Q: The target is the heme-degrading monooxygenase HmoA from Actinomycetes: MALEIALIDVVAGQEEAFEAAYREARRQLTAAGALSIRMTRGIETPTRFVLLVEWDSVETHEAFRAGEGFPIWRGLIGPHFANAPHVEHFNDVEG

The starting binder is a nanobody, numbered sequentially along its chain: QVQLQESGGGLVQAGGSLRLSCAASGNPDIFSLMGWYRQAPGKEREFVAAIWSSGKTVYADSVKGRFTISRDNAKNTVYLQMNSLKPEDTAVYYCASTEYGYWGQGTQVTVSS

This is the structural model for those sequences.
């Protein structure tokens, strides 16, 4: 299992439009095998969002990025990006 | 400096054809996945077609069999051949490096009935 973290800065004034686009686009992640999806909006910086997606592996996320769902996903949310998102994957830390 | 510039839009009769071009300049690493999107007045921007540097392509169902995306890596240019155009294809068409969030300014395509 791998946790994807995406830090997304949104153009000021477009936050609500970004959220609406995300609600439409998120089915592309579910269809690609995302185990859980959580989108969060910054409290201190409301134009900053963090997307959290659980995948069963980094390879599964890479397969999504290479599949037809990815251009749809990015085409819906991407117009609202202030800059290129920062994306990384993390393992759970146990005990 | 990343720049994407679309061209080739215009007015065409239903059933006609147009070829769009997107000239890309800047860091070539950001052009690994390129796409065409379109937006009709009052509607959300929607996916049309995408092409990877490997040559793999994907199309929206509404354009399969009518549109062909291609690329010329030597010229840093992506093309959209649009055949059998319908009035519902009327939109501003955008070229994009969607992985990195870069968009062109758009070119208008108008298909008259």
């Amino acid at each position: 299992m791998a946790l994807e973290i995406a830090l997304i800065d949104v153009v000021a004034g477009q936050e609500e439009a970004f959220e609406a686009a995300y609600r439409e686009a998120r089915r592309q992640l579910t269809a690609a095998g995302a185990l859980s999806i959580r989108m969060t909006r910054g409290i201190e910086t409301p134009t900053r969002f963090v997307l959290l997606v659980e995948w069963d592996s980094v390879e599964t996320h890479e397969a999504f990025r290479a599949g037809e769902g990815f251009p749809i996903w990015r085409g819906l949310i991407g117009p609202h990006f202030a800059n290129a998102p920062h994306v990384e994957h993390f393992n759970d830390v146990e005990g | 400096q990343v720049q994407l510039q679309e061209s080739g839009g215009g007015l065409v009769q239903a059933g006609g054809s147009l070829r769009l071009s997107c000239a890309a300049s800047g860091n070539p690493d950001i052009f690994s996945l390129m796409g065409w999107y379109r937006q009709a007045p009052g509607k959300e921007r929607e996916f049309v077609a995408a092409i990877w540097s490997s040559g793999k392509t994907v199309y929206a169902d509404s354009v399969k069999g009518r549109f062909t995306i291609s690329r010329d890596n030597a010229k840093n240019t992506v093309y959209l051949q649009m055949n059998s155009l319908k009035p519902e294809d009327t939109a501003v068409y955008y070229c994009a490096s969607t992985e990195y969030g870069y968009w062109g300014q758009g070119t208008q395509v108008t298909v008259s009935s």

A: All structures and binding effects here are computed, not measured, and may be mistaken.

Q: In the binder's CDR3, E99 forms a salt bridge with target R65 and contacts F70 and R74, while Y100 grazes target R74 and A84. Are E99->Y and Y100->N worth making?

A: Probably, yes. A gain in binding is predicted, and this candidate becomes the current lead. Y99 keeps the F70 and R74 contacts and hydrogen-bonds to R65's backbone; N100 makes no lasting contact. An aromatic ring may suit F70, though either change could be responsible.

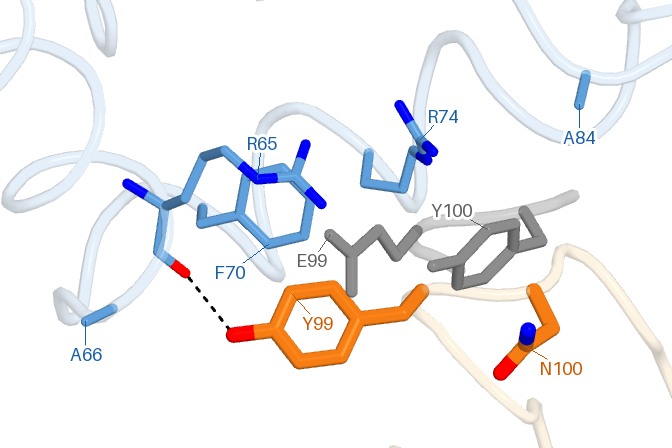
E99->Y and Y100->N by target R65, F70 and R74, with old side chains gray, new ones orange and target residues blue. The close-ups each come from a single predicted structure, whose polar contacts are dashed; the text counts only contacts that most of the models share.

Q: In CDR2, W52 rests against target A66, G67 and P71, and V58 against E68. Does the W52->Y, V58->R variant enhance binding?

A: No, predicted binding drops sharply. No reliable pose emerges, so contacts cannot explain why.

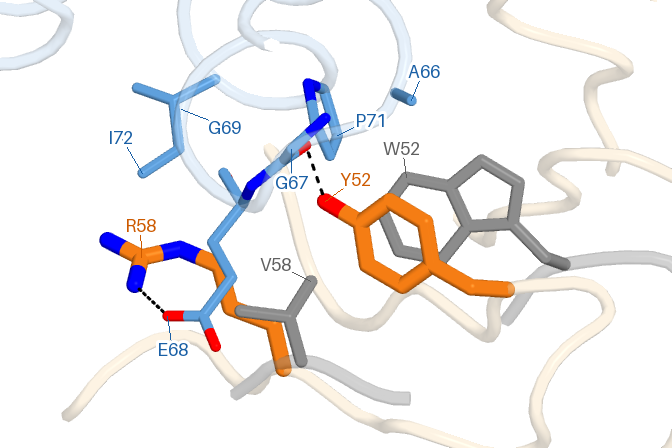
W52->Y and V58->R near target A66, E68 and P71.

Q: Binder T98, in CDR3, lies against target F70, P71 and R74, and V58 against E68. Is V58->K with T98->M likely to strengthen binding?

A: No, it probably weakens it greatly. The binder's placement is uncertain. Both side chains are longer and might crowd the interface.

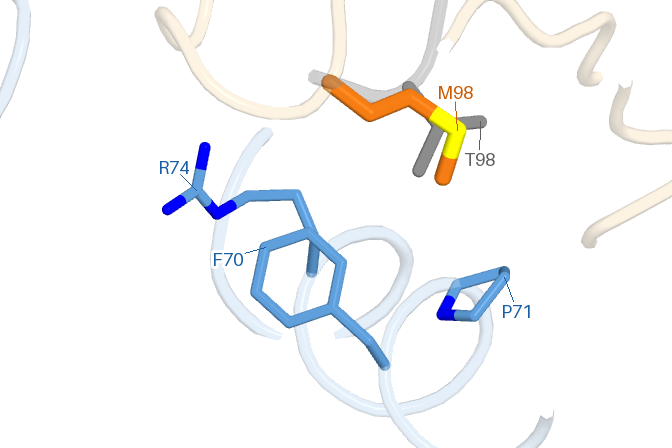
T98->M beside target F70, P71 and R74.

Q: Binder L33, in CDR1, touches target F70, and Y99 contacts R65, F70 and R74. What happens to affinity with L33->R and Y99->F?

A: Predicted affinity falls steeply, with no dependable pose. A charge beside greasy F70 could be costly, as could losing the tyrosine hydroxyl.

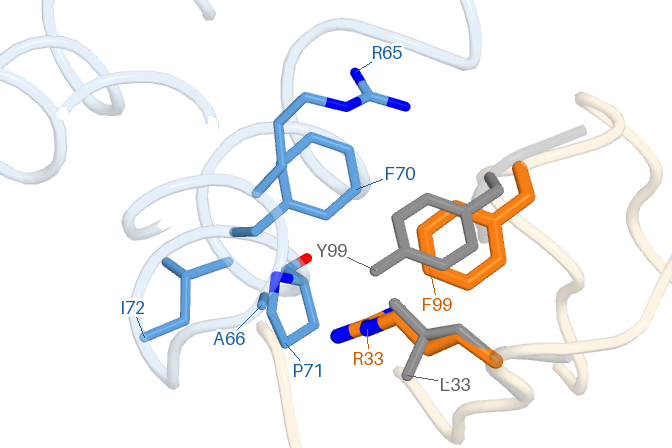
Y99->F and L33->R, laid onto the earlier pose, near target R65 and F70.

Q: Would W52->L with T98->I tighten or loosen the grip? W52 covers target A66, G67 and P71; T98 meets F70, P71 and R74.

A: Loosen it considerably, by prediction, and the pose is unresolved. Leucine may be too small to replace tryptophan's broad ring, but the changes are not separated here.

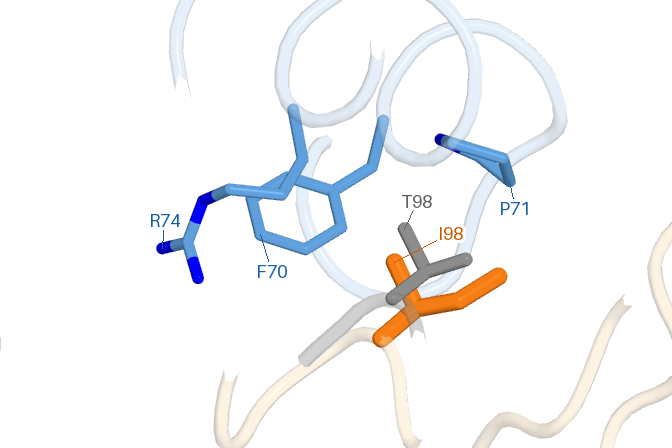
T98->I near target F70, P71 and R74.

Q: T98 has those same contacts, and G101 in CDR3 has no steady partner. Is T98->I with G101->P expected to increase affinity?

A: Yes, an increase is expected, and both changes join the current lead. I98 keeps threonine's contacts and adds a backbone hydrogen bond to target R74. P101 nestles against target R74, G78 and F81, although binder W103 leaves G75. Extra nonpolar surface and a stiffer loop plausibly help. This also points to W52->L as the previous candidate's problem.

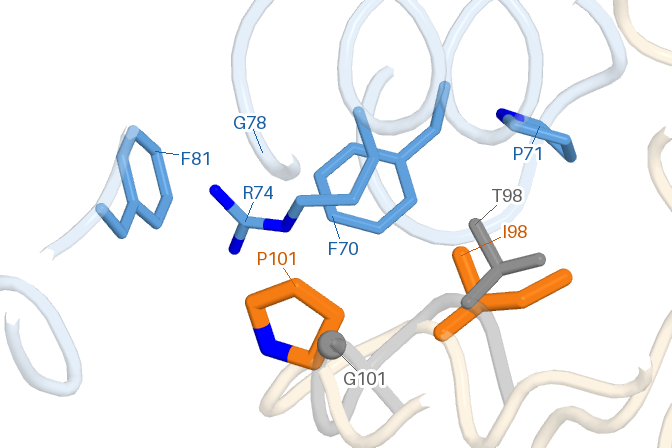
T98->I and G101->P against target F70, P71, R74, G78 and F81.

Q: V58 touches target E68. Y99 leans on target R65 and F70 and hydrogen-bonds with R65 and R74. Are V58->E and Y99->L worth making?

A: Probably not; binding is predicted to fall heavily. There is no trustworthy pose, though glutamate might repel E68, and leucine lacks a hydroxyl.

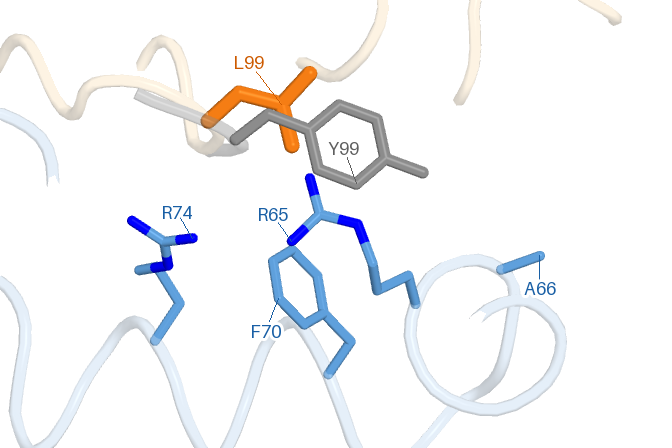
Y99->L near target R65, F70 and R74.

Q: Y99 spans target R65, F70 and R74, and P101 meets R74, G78 and F81. Does the Y99->Q, P101->Y variant enhance binding?

A: No, modelled binding is much reduced. Q99 still bonds to R65's backbone and touches F70, but loses its bond to R74. Y101 reaches target A84 and P85 while leaving G78. The loop may fit the helix less snugly.

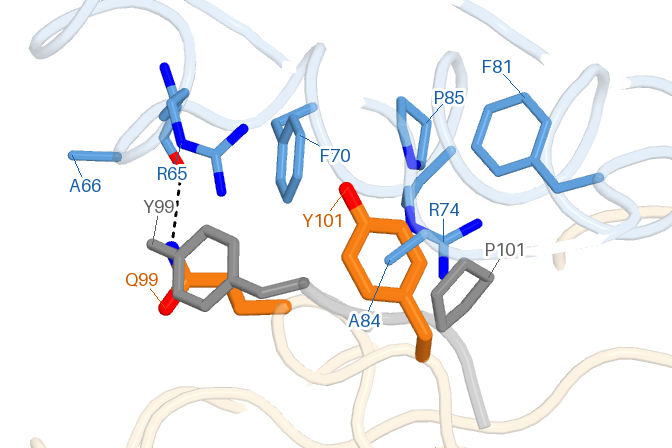
P101->Y and Y99->Q among target R65, F70, R74, F81 and P85.

Q: K56, in CDR2, hydrogen-bonds to target A66's backbone, as Y99 does to R65's. Is K56->L with Y99->Q likely to strengthen binding?

A: No, it probably weakens it a lot. Both bonds vanish, L56 only brushes target E68, and binder I98 slips off F70. Leucine's side chain cannot donate a hydrogen bond, which may contribute.

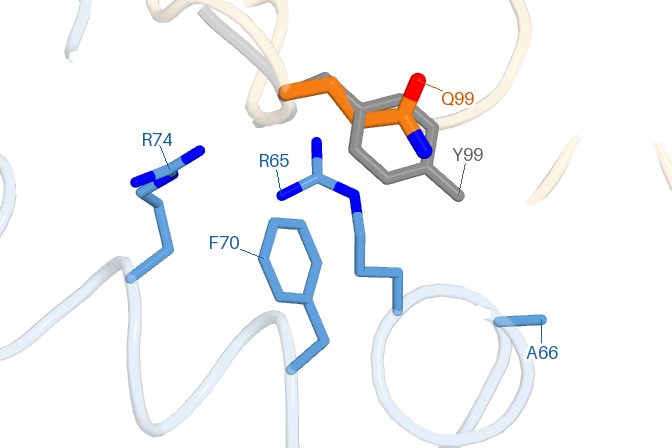
Y99->Q beside target R65, F70 and R74.

Q: I98 sits against target F70, P71 and R74, and Y99 against R65 and F70. What happens to affinity with I98->L and Y99->R?

A: Computed affinity falls a long way. L98 loses F70 and the backbone bond to R74. R99 gives up tyrosine's contacts and places a positive charge near target R65, suggesting repulsion.

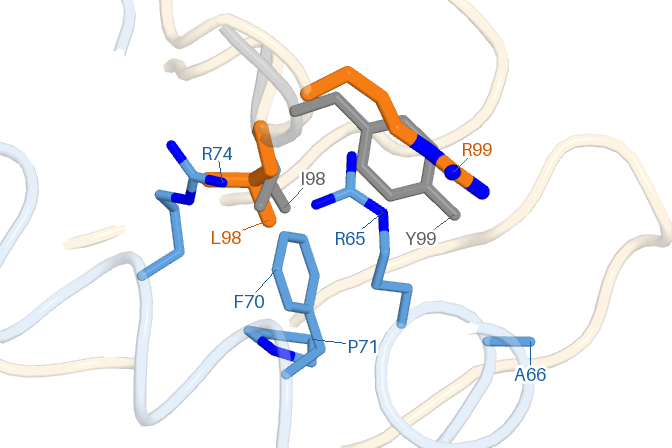
I98->L and Y99->R near target R65, F70, P71 and R74.

Q: Would V58->A with Y99->F tighten or loosen the grip? V58 touches target E68, and Y99 contacts R65, F70 and R74.

A: Loosen it, according to the prediction. A58 still reaches E68, and F99 keeps everything except the hydrogen bond to R65. That suggests the hydroxyl matters, though the smaller alanine may also cost something.

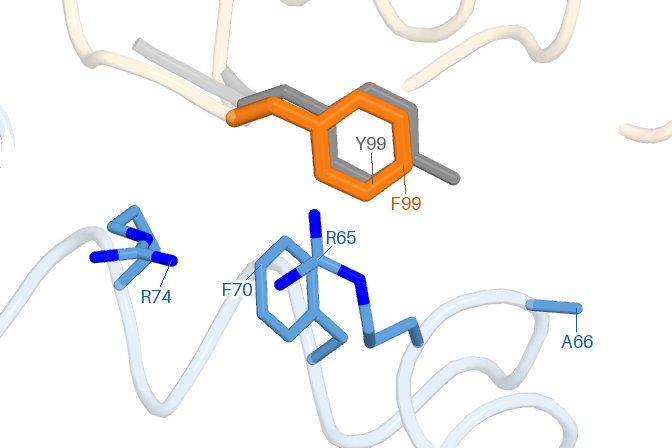
Y99->F against target R65, F70 and R74.

Q: A50, in CDR2, touches target P71, and I98 covers F70, P71 and R74. Is A50->T with I98->G expected to increase affinity?

A: No; a large decrease is expected. T50 still meets P71, but G98 retains only the backbone bond to R74, and binder Y99 loses both hydrogen bonds. Glycine probably leaves a gap and lets the loop shift.

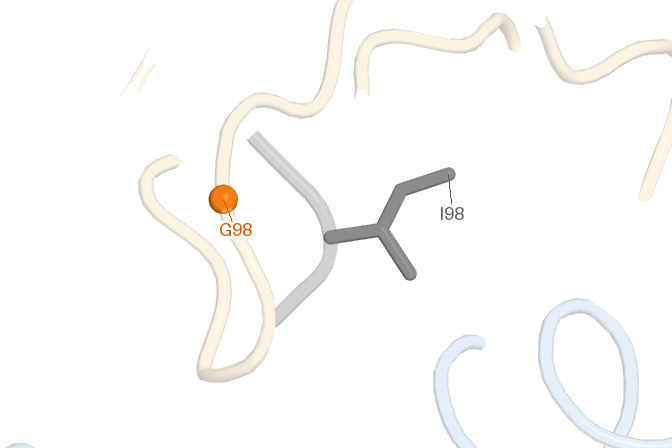
I98->G, with the old binder laid onto the new pose and no target residue close enough to draw.

Q: With V58 on target E68 and I98 on F70, P71 and R74, are V58->T and I98->L worth making?

A: Probably not; weaker binding is predicted. T58 keeps E68, but L98 again misses F70, and binder P101 lifts off R74 and G78. Leucine branches farther from the backbone than isoleucine and may fit less well.

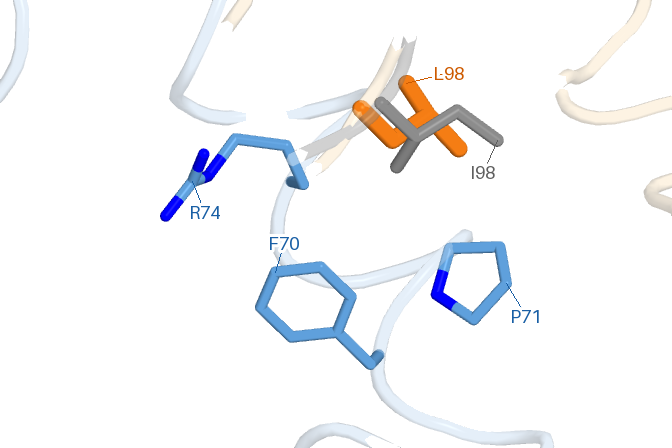
I98->L beside target F70, P71 and R74.

Q: K56 bonds to target A66's backbone, and Y99 engages R65, F70 and R74. Does the K56->R, Y99->S variant enhance binding?

A: No, binding is predicted to drop substantially. R56 preserves the A66 bond, whereas S99 keeps only the backbone bond to R74. Serine seems too short to reach R65 or F70.

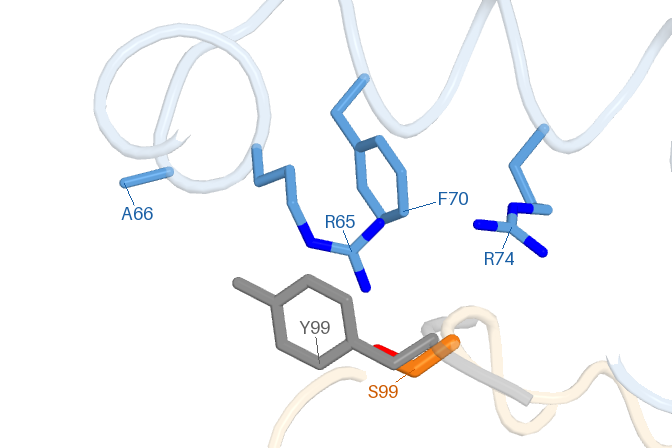
Y99->S near target R65, F70 and R74.

Q: Y99 lies on target R65 and F70, and P101 on R74, G78 and F81. Is Y99->N with P101->I likely to strengthen binding?

A: No, it probably weakens it severely. N99 hydrogen-bonds to R65 but loses F70 and R74, and I101 touches only F81. A polar bond apparently cannot make up for so much lost packing.

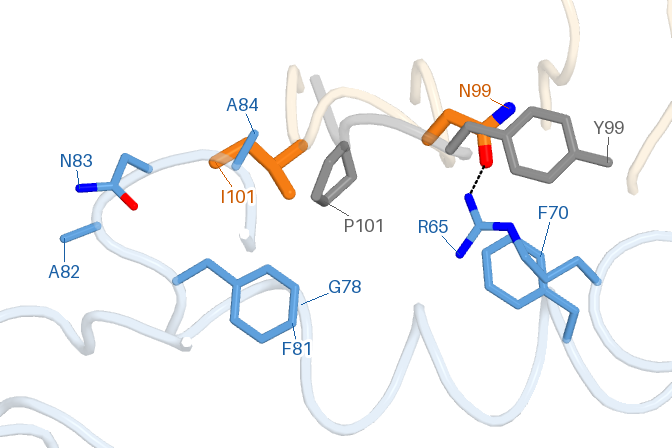
P101->I and Y99->N near target R65, F70, G78 and F81.

Q: I98 contacts target F70, P71 and R74, while N100 skims A84 and P85. What happens to affinity with I98->V and N100->T?

A: Predicted affinity holds about steady, and the current lead stays. V98, branched like isoleucine, keeps all its contacts, and T100 has no stable partner. Binder P101 trades R74 and G78 for A84, so those contacts may be negotiable.

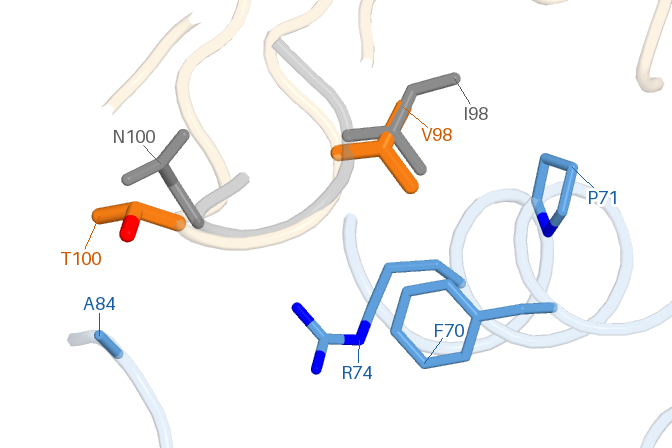
I98->V and N100->T near target F70, P71, R74 and A84.

Q: Would L33->Y with P101->S tighten or loosen the grip? L33 touches target F70, and P101 meets R74, G78 and F81.

A: Loosen it markedly, in the model. Y33 contacts target P71 instead of F70, and S101 hydrogen-bonds to R74 but abandons G78 and F81. Lost nonpolar contact at either site could be responsible.

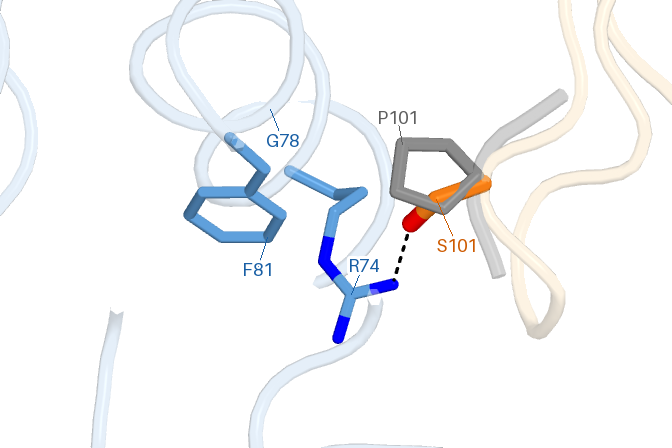
P101->S beside target R74, G78 and F81.

Q: V58 rests on target E68, and Y99 on R65 and F70. Is V58->K with Y99->Q expected to increase affinity?

A: No; a steep decrease is expected, with no credible pose. Lysine could in principle pair with E68, but nothing here shows it doing so.

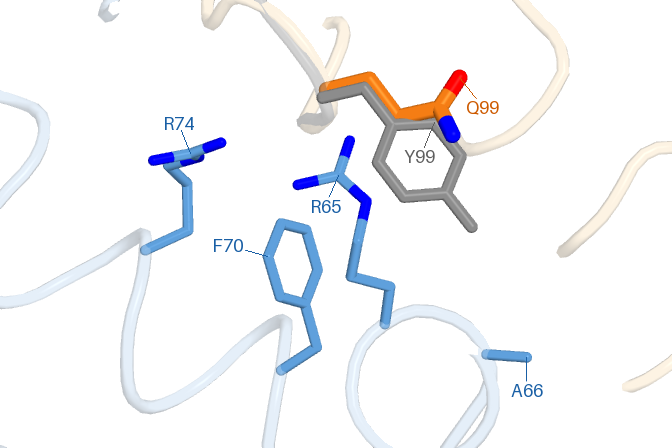
Y99->Q, laid onto the earlier pose, near target R65, F70 and R74.

Q: Which design is best overall?

A: The current lead, carrying T98->I, E99->Y, Y100->N and G101->P. It is predicted to bind far better than the start, with a confidently modelled interface: QVQLQESGGGLVQAGGSLRLSCAASGNPDIFSLMGWYRQAPGKEREFVAAIWSSGKTVYADSVKGRFTISRDNAKNTVYLQMNSLKPEDTAVYYCASIYNPYWGQGTQVTVSS

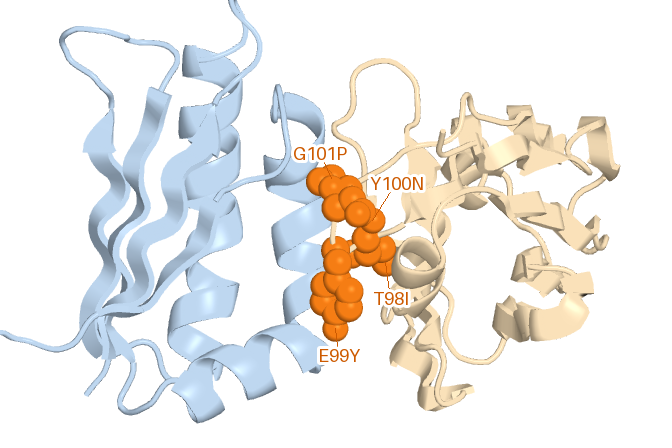
The final complex, with the target pale blue, the binder pale orange and the changed side chains as orange spheres.

Q: What does this target want from a binder?

A: The predictions favor close packing along the target's R65 to F81 stretch, though the changes came in pairs, so single-position preferences are inferences. In CDR3, they favor isoleucine or valine at 98 against target F70, P71 and R74; tyrosine at 99, offering a ring to F70 and a hydroxyl to R65's backbone; and compact proline at 101 near F81. Position 100 appears tolerant.

Elsewhere they favor keeping binder L33 on target F70, W52 on A66 and G67, a donor such as K56 for A66's backbone, and V58 on E68. Binder Y37, F47 and A50 surround target P71, and W103 meets P79. They argue against charged residues at binder 58, leucine or glycine at 98, and replacing Y99, especially with arginine beside target R65.